# Substitutions in an antibody Fv directed at a Roadblock/LAMTOR2 domain

The target is a Roadblock/LAMTOR2 domain-containing protein from *Simonsiella muelleri*, and the binder is an antibody Fv.

Target sequence: MSRFPKAIDILSQIQELEGAIIFNFSTKEILGKITREIDLTAVVDILSTTVKHHQNLICELELLDMIEQTLITSNSYYHITYIVPQFDNVAVHAVVSRYTMLPYTIKMLEDAVYSMR

Starting Fv: VH: QVQLVQSGAEVKKPGASVKVSCRASGYDIEYGPHSWVRQAPGQGLEWMGWIVSAVDMTDYSQKLQGRVTMTTDTSTNTVYMELRTLQSDDTAVYYCARLTPQTKDLDSEQNKDVWGQGTTVTVSS VL: DVVMTQSPLSLPVTLGQPASISCRSSQSLLDNTRTSKLNWFQQGPGQSPRRLIYKASRRLSGVPDRFSGSGSGTDFTLKISRVEAEDVGVYYCMQDLHSPYTFGGGTKVEIK

Modelled complex:
Amino acid sequence: MSRFPKAIDILSQIQELEGAIIFNFSTKEILGKITREIDLTAVVDILSTTVKHHQNLICELELLDMIEQTLITSNSYYHITYIVPQFDNVAVHAVVSRYTMLPYTIKMLEDAVYSMR
Amino acid sequence: QVQLVQSGAEVKKPGASVKVSCRASGYDIEYGPHSWVRQAPGQGLEWMGWIVSAVDMTDYSQKLQGRVTMTTDTSTNTVYMELRTLQSDDTAVYYCARLTPQTKDLDSEQNKDVWGQGTTVTVSS
Amino acid sequence: DVVMTQSPLSLPVTLGQPASISCRSSQSLLDNTRTSKLNWFQQGPGQSPRRLIYKASRRLSGVPDRFSGSGSGTDFTLKISRVEAEDVGVYYCMQDLHSPYTFGGGTKVEIK
Repeated sequence: MSRFPKAIDILSQIQELEGAIIFNFSTKEILGKITREIDLTAVVDILSTTVKHHQNLICELELLDMIEQTLITSNSYYHITYIVPQFDNVAVHAVVSRYTMLPYTIKMLEDAVYSMR
Repeated sequence: QVQLVQSGAEVKKPGASVKVSCRASGYDIEYGPHSWVRQAPGQGLEWMGWIVSAVDMTDYSQKLQGRVTMTTDTSTNTVYMELRTLQSDDTAVYYCARLTPQTKDLDSEQNKDVWGQGTTVTVSS
Repeated sequence: DVVMTQSPLSLPVTLGQPASISCRSSQSLLDNTRTSKLNWFQQGPGQSPRRLIYKASRRLSGVPDRFSGSGSGTDFTLKISRVEAEDVGVYYCMQDLHSPYTFGGGTKVEIK
């Protein structure tokens, strides 16, 4: 059973979602996941390292700032990571088809993140 | 468990409007798309459109554009479909549905499609 | 709109024998995950529709394994390996890749 059942419920209703994972990027613990065509379990180490590198970039630039969201646009997908601000070292990563309405997907991801309490 | 219950049958005259309700129980309508499908007597299924409450987005079939409005009321967990300027060929059974995206990590109840029982709308002079 | 064409329109079949229903789309239904966004629905007499197959070949939970879907891109087939009395009804294909979603015209399966 997921640690965040409401967030999983919201994420599972995204039509063009291909996979999602809620994880602790320090311990690499998987706190929840959705698998359709893409299983993100095997890449949790890479995802965690990626989040840490982005945090290091912000720290190195001395901007006194925090990452909320990153978006990587590939030919076929959007890869979206949200930092979950109410928990230490927790992020949500989602891979969605380029057929998605991106504002709809962003809103759904935000609501899933803020449902985590 | 999860259920969609629609309002009762309606008889209308040409030129009138009809608003069919579809009340959900066992889940929250806010995040999932809810579709409307109609079926004229002796005919096939026709997709009318869908609505996503959380983002207030709709997508309607081109045939019905301008005559159909889909709305939600999250306080009553209800989806509505209103069809205006009714004609005799709008006589049909109207279904609401949640066609649930299938997910390997979830059990069969979480992946289940939900259909309303249908609402007969008859348009006659 | 994507036009979905089914054949045959009527399919009388003997109990215990196989049945095969064809569906063709006017546009490719192949998405970027190399799956086809094609669904099959069944509607028994007086009943609401029920989805049997999604992504061309994947059965929903609770759908008997005598139902199988195949095909990719534009040409799709639903097969019933051994028709049972409860399978009587109308079968529809539906595409959910291109907005607006569209159904085929239906295939009526009946016992002869």

The site combines a helical face, where target I10, Y104 and M108 lie among charged residues, with a polar loop around Q15 and E16 and a strand and loop running from K33 to E37. Numbering is sequential along each chain, and binder residues are marked VH or VL. All structures and binding effects here are model predictions, which experiments might not reproduce.

## VH Y31F and VL T33Q

Pairing VH Y31F with VL T33Q is predicted to be very harmful. In the starting design, VH Y31 in CDR-H1 lies against target I10 and M108 and hydrogen-bonds to D111, while VL T33 in CDR-L1 touches target E18, E37 and Y77. The mutant cannot be placed reliably, so either the missing hydroxyl or the longer glutamine could be responsible.

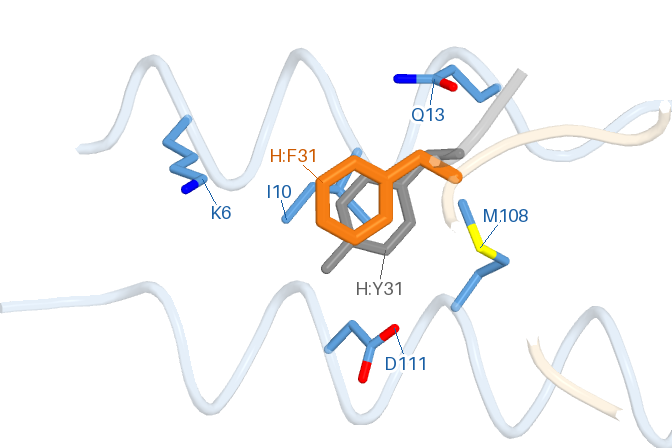
VH Y31F near target I10, M108 and D111, with the old side chain gray, the new one orange and target residues blue. These views use one predicted model apiece and draw its polar contacts as dashes; the text goes by what most predictions agree on, which may be fewer bonds.

## VH K104Q and VL R58N

With VH K104Q and VL R58N, predicted binding is reduced. VH K104 in CDR-H3 originally hydrogen-bonds to the backbone of target T35 and R36, and VL R58 in CDR-L2 forms a salt bridge with target E37. Removing positive charge near that glutamate is plausibly costly, but the mutant's pose is too uncertain to confirm this.

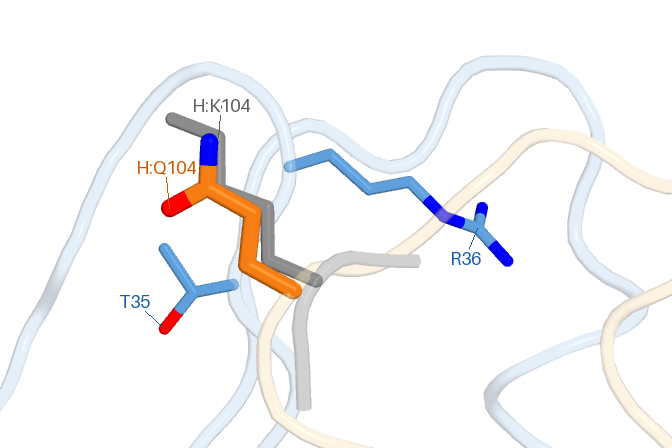
VH K104Q beside target T35 and R36.

## VH Y31F/G32R/L99N and VL D31S

Predicted binding is essentially unchanged by VH Y31F/G32R/L99N with VL D31S. VH F31 keeps the tyrosine's packing without its hydrogen bond, and VH R32 trades a backbone hydrogen bond to target Q13 for a salt bridge with D9. VH N99, like the leucine, only grazes target Q15, and VL S31 removes a like charge near target E18. Gains and losses may cancel, and phenylalanine is tolerated in this combination. The starting design remains the current lead.

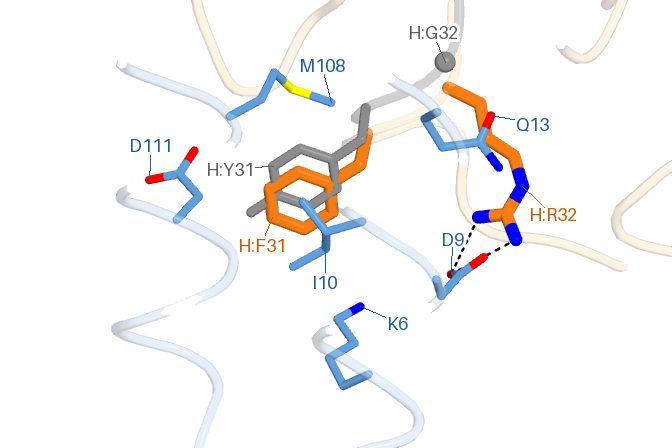
VH Y31F/G32R with target D9, I10, Q13, M108 and D111.

## VH K104N/D105G

The modelled interaction gets much weaker with VH K104N/D105G. In the lead, both residues hydrogen-bond to target T35, and VH D105 also pairs with target K33. No dependable pose emerges, although lost polar contacts and a more flexible CDR-H3 are possible causes.

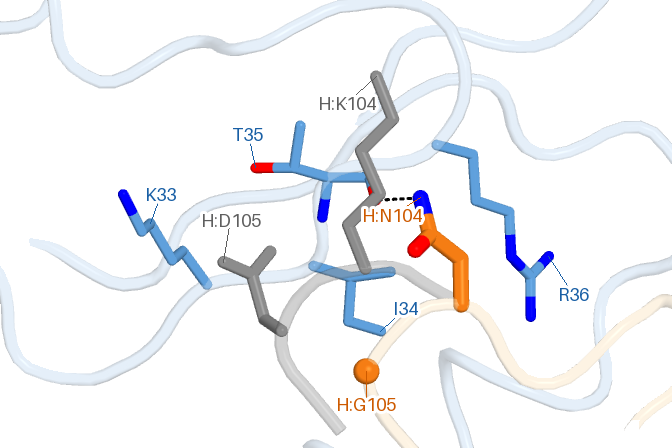
VH K104N/D105G along target K33, I34, T35 and R36.

## VH P33R/T58A/T103F/E109D

VH P33R/T58A/T103F/E109D is predicted to boost binding. Where proline hardly reached the target, VH R33 in CDR-H1 lies along target Q15 and forms a salt bridge with E16. VH F103 in CDR-H3 gives up a hydrogen bond to target R36 but spreads across S12, L17 and I34 to R36. VH positions 58 and 109 make no lasting contact before or after, so the arginine and phenylalanine are the likelier contributors, though neither is tested alone. This mutant becomes the current lead.

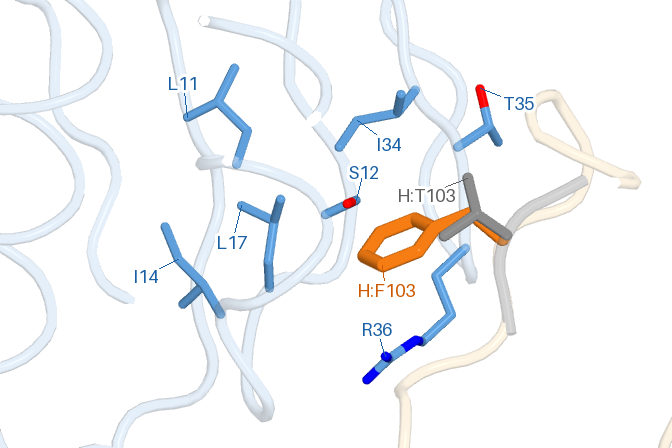
VH T103F among target S12, L17, I34, T35 and R36.

## VH F103D/N111G

Adding VH F103D/N111G improves predicted binding again. VH D103 retains only target R36 from the ring's broad contacts, and VH position 111 stays off the interface. CDR-H3 loosens its hold on target I34 and T35, while VH R33 gains a hydrogen bond to target Y104. A carboxylate beside arginine may compensate for the lost packing, or glycine may let the loop settle differently. Both substitutions are carried forward.

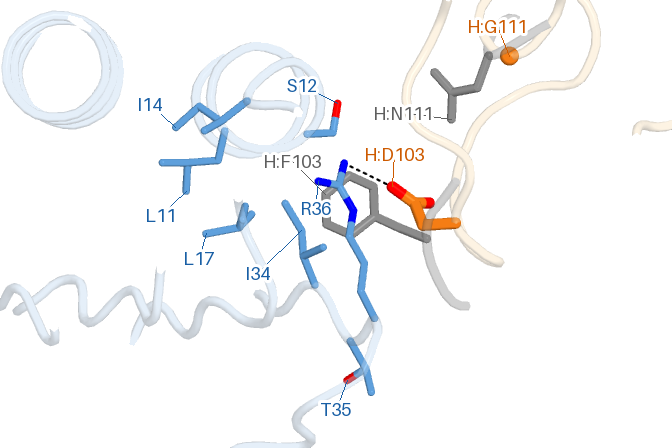
VH F103D/N111G with target S12, L17, I34 and R36.

## VH Y31M/G32D

VH Y31M/G32D is predicted to diminish binding sharply, and no reliable complex results. Methionine lacks the ring and hydroxyl that meet target I10, M108 and D111. Aspartate replaces a glycine whose backbone bonds to target Q13, and it may also be repelled by target D9.

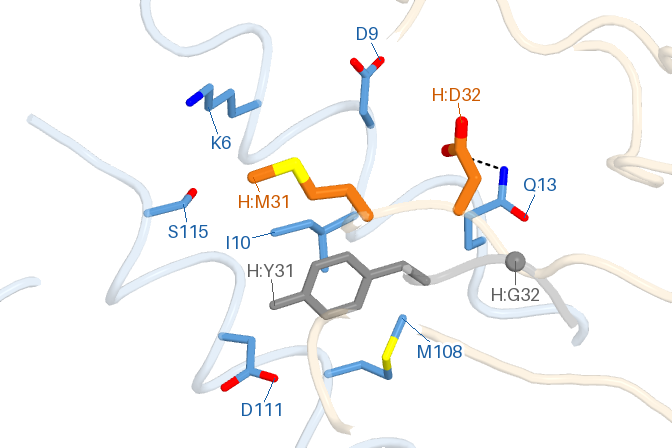
VH Y31M/G32D near target D9, I10, Q13, M108 and D111.

## VH Y31V/M57Y

Predicted binding is also greatly reduced by VH Y31V/M57Y. Valine is probably too short to span the tyrosine's contacts, and a rigid ring may fit poorly where flexible VH M57 in CDR-H2 rests on target P103, Y104 and K107. Without a trustworthy pose, both explanations remain tentative.

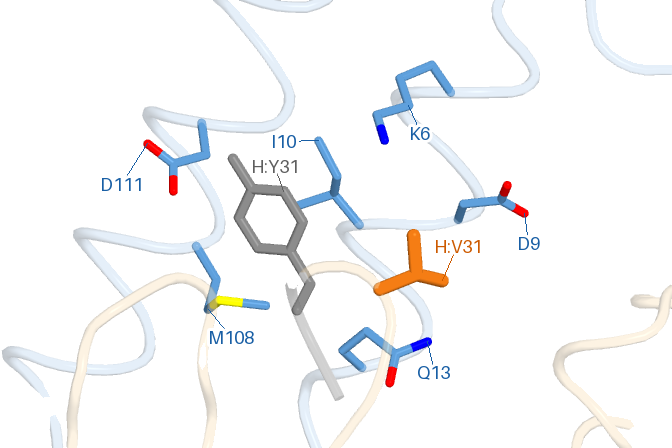
VH Y31V facing target I10, M108 and D111.

## VH A58L and VL Y101A

Combining VH A58L with VL Y101A weakens the modelled interaction. VH position 58 only brushes target M101 with either side chain, and VL A101 in CDR-L3 loses a marginal contact with target E16. These small changes do not explain the outcome, although the tyrosine might support neighbouring loops.

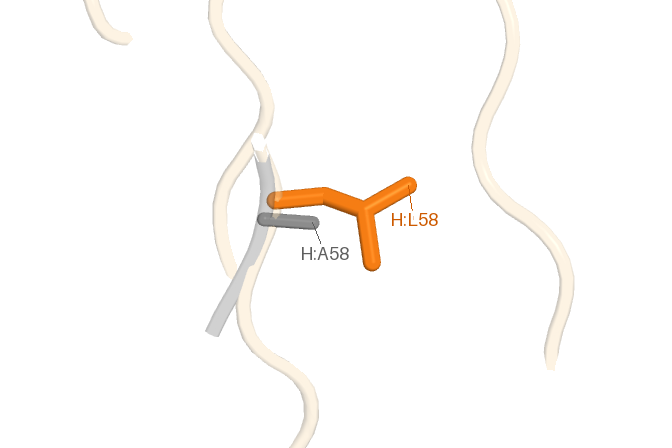
VH A58L, with no target residue close enough to be drawn.

## VH L106F and VL N32D/L97I/Y101D

VH L106F with VL N32D/L97I/Y101D is predicted to be strongly harmful. VL D32 in CDR-L1 still touches target S76 but loses asparagine's hydrogen bond to it and the contact with Y77. VL I97 stays on target Y99, while VH F106 and VL D101 lose faint contacts with target S12 and E16, respectively. The added aspartates may suit this region poorly, since the target already presents E16, E18 and E37.

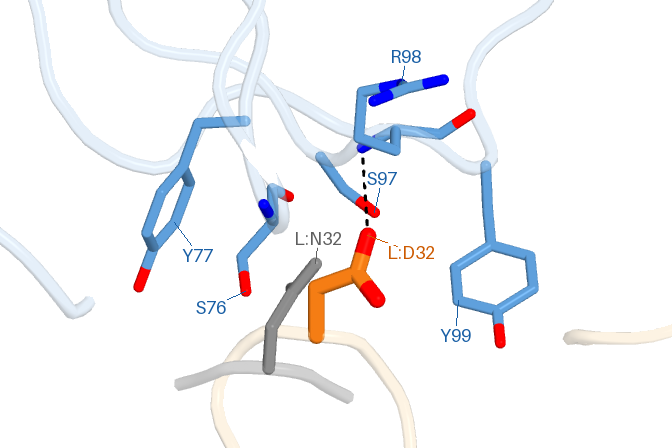
VL N32D beside target S76, Y77 and Y99.

## VH G32Y/D105N

The modelled interaction gets stronger with VH G32Y/D105N. VH Y32 rests against target Q13, replacing glycine's backbone hydrogen bond, and VH L106 settles onto target S12. VH D105 has little contact left in the lead, and asparagine likewise only skims the target strand, so the charge may be dispensable here. Added packing could explain the gain, but the substitutions are not separated. This mutant becomes the current lead.

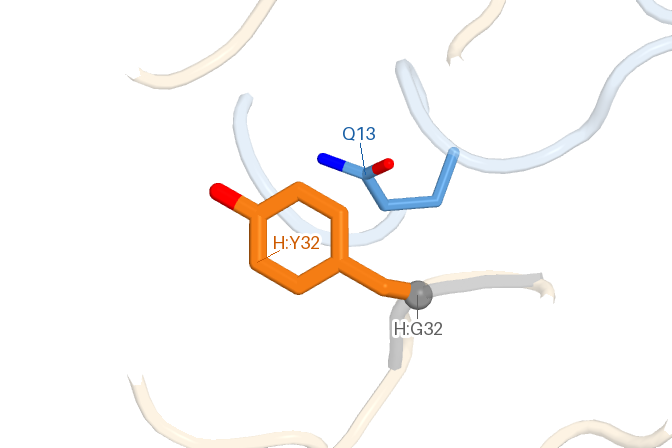
VH G32Y next to target Q13.

## VH Y31N/N105L

VH Y31N/N105L reduces predicted binding severely. VH N31 still touches target I10 and hydrogen-bonds to D111 but no longer reaches M108, and neighbouring VH E30 loses its salt bridge with target K6. VH L105 loses the light contact with the strand. The hydrogen bond alone appears unable to replace the aromatic ring, though the leucine may share the cost.

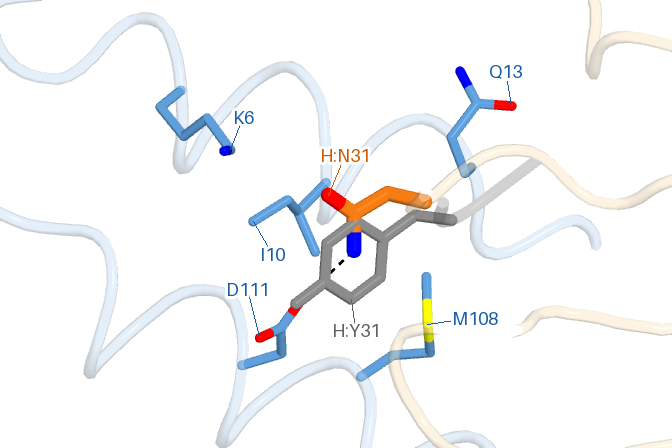
VH Y31N with target K6, I10, M108 and D111.

## VH V55D and VL L97K

A large loss of binding is predicted for VH V55D with VL L97K. In the lead, VH V55 in CDR-H2 nestles against target Y104, K107 and M108, and VL L97 in CDR-L3 against target Y99. The mutant has no well-defined pose. Both substitutions put charge into largely nonpolar contacts, where shedding water is likely to be expensive.

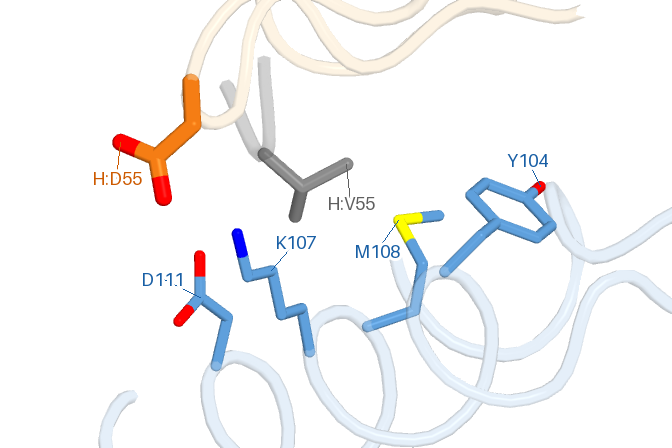
VH V55D laid onto the earlier design's pose, near target Y104, K107, M108 and D111.

## VH D59L/T100F

VH D59L/T100F makes the modelled interaction far weaker. VH L59 in CDR-H2 loses a slight contact with target M101, whereas VH F100 in CDR-H3 presses on target S12 and Q13, where threonine only grazed Q13. The contacts do not account for the loss, which shows that added packing need not improve a prediction.

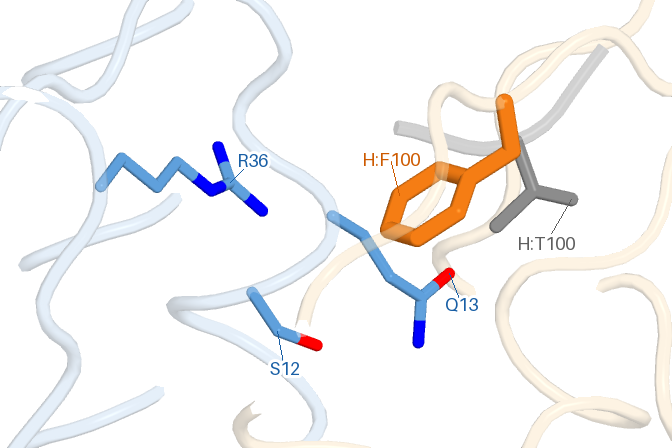
VH T100F near target S12, Q13 and R36.

## VH Y32R/N105D

VH Y32R/N105D is predicted to be harmless but brings no clear gain. VH R32 keeps the contact with target Q13 and adds a salt bridge to D9, while VH D105 has no stable partner. Lost contacts between VH L106 and target S12, and between VL N32 and target Y77, may offset the new bridge. The current lead is retained.

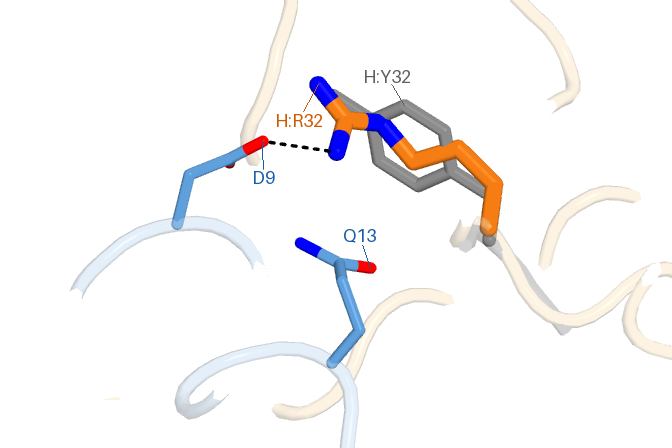
VH Y32R beside target D9 and Q13.

## The final design and the target's preferences

The best design carries VH G32Y/P33R/T58A/T103D/D105N/E109D/N111G with VL unchanged, and its predicted binding is greatly improved over the start.

Final Fv: VH: QVQLVQSGAEVKKPGASVKVSCRASGYDIEYYRHSWVRQAPGQGLEWMGWIVSAVDMADYSQKLQGRVTMTTDTSTNTVYMELRTLQSDDTAVYYCARLTPQDKNLDSDQGKDVWGQGTTVTVSS VL: DVVMTQSPLSLPVTLGQPASISCRSSQSLLDNTRTSKLNWFQQGPGQSPRRLIYKASRRLSGVPDRFSGSGSGTDFTLKISRVEAEDVGVYYCMQDLHSPYTFGGGTKVEIK

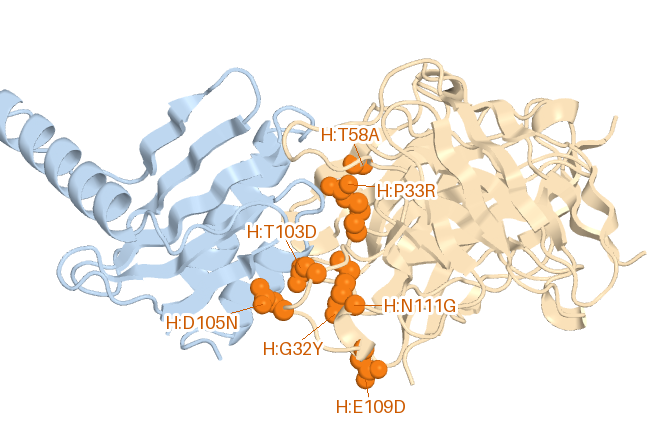
The final complex, with the target pale blue, the binder pale orange and side chains that differ from the start shown as orange spheres.

On the helical face, the predictions favor an aromatic residue at VH 31 against target I10 and M108, with tyrosine also bonding to D111, and nonpolar VH W50, V52, V55 and M57 around target Y104. VH 32 accommodates tyrosine or arginine against target Q13. The polar part of the site appears to reward complementary charge: VH R33 pairs with target E16, VH D103 with target R36, and VL K55 and R58 with target E37. A neutral amide at VL 32 suits target S76 and Y77, as a nonpolar residue at VL 97 suits target Y99.

The predictions disfavor nonaromatic replacements at VH 31, charges at VH 55 and VL 97, extra acidic residues in the VL loops, and disruption of VH 104 and 105 while they grip the target strand. Because every mutant combines substitutions, these preferences for individual positions remain inferences.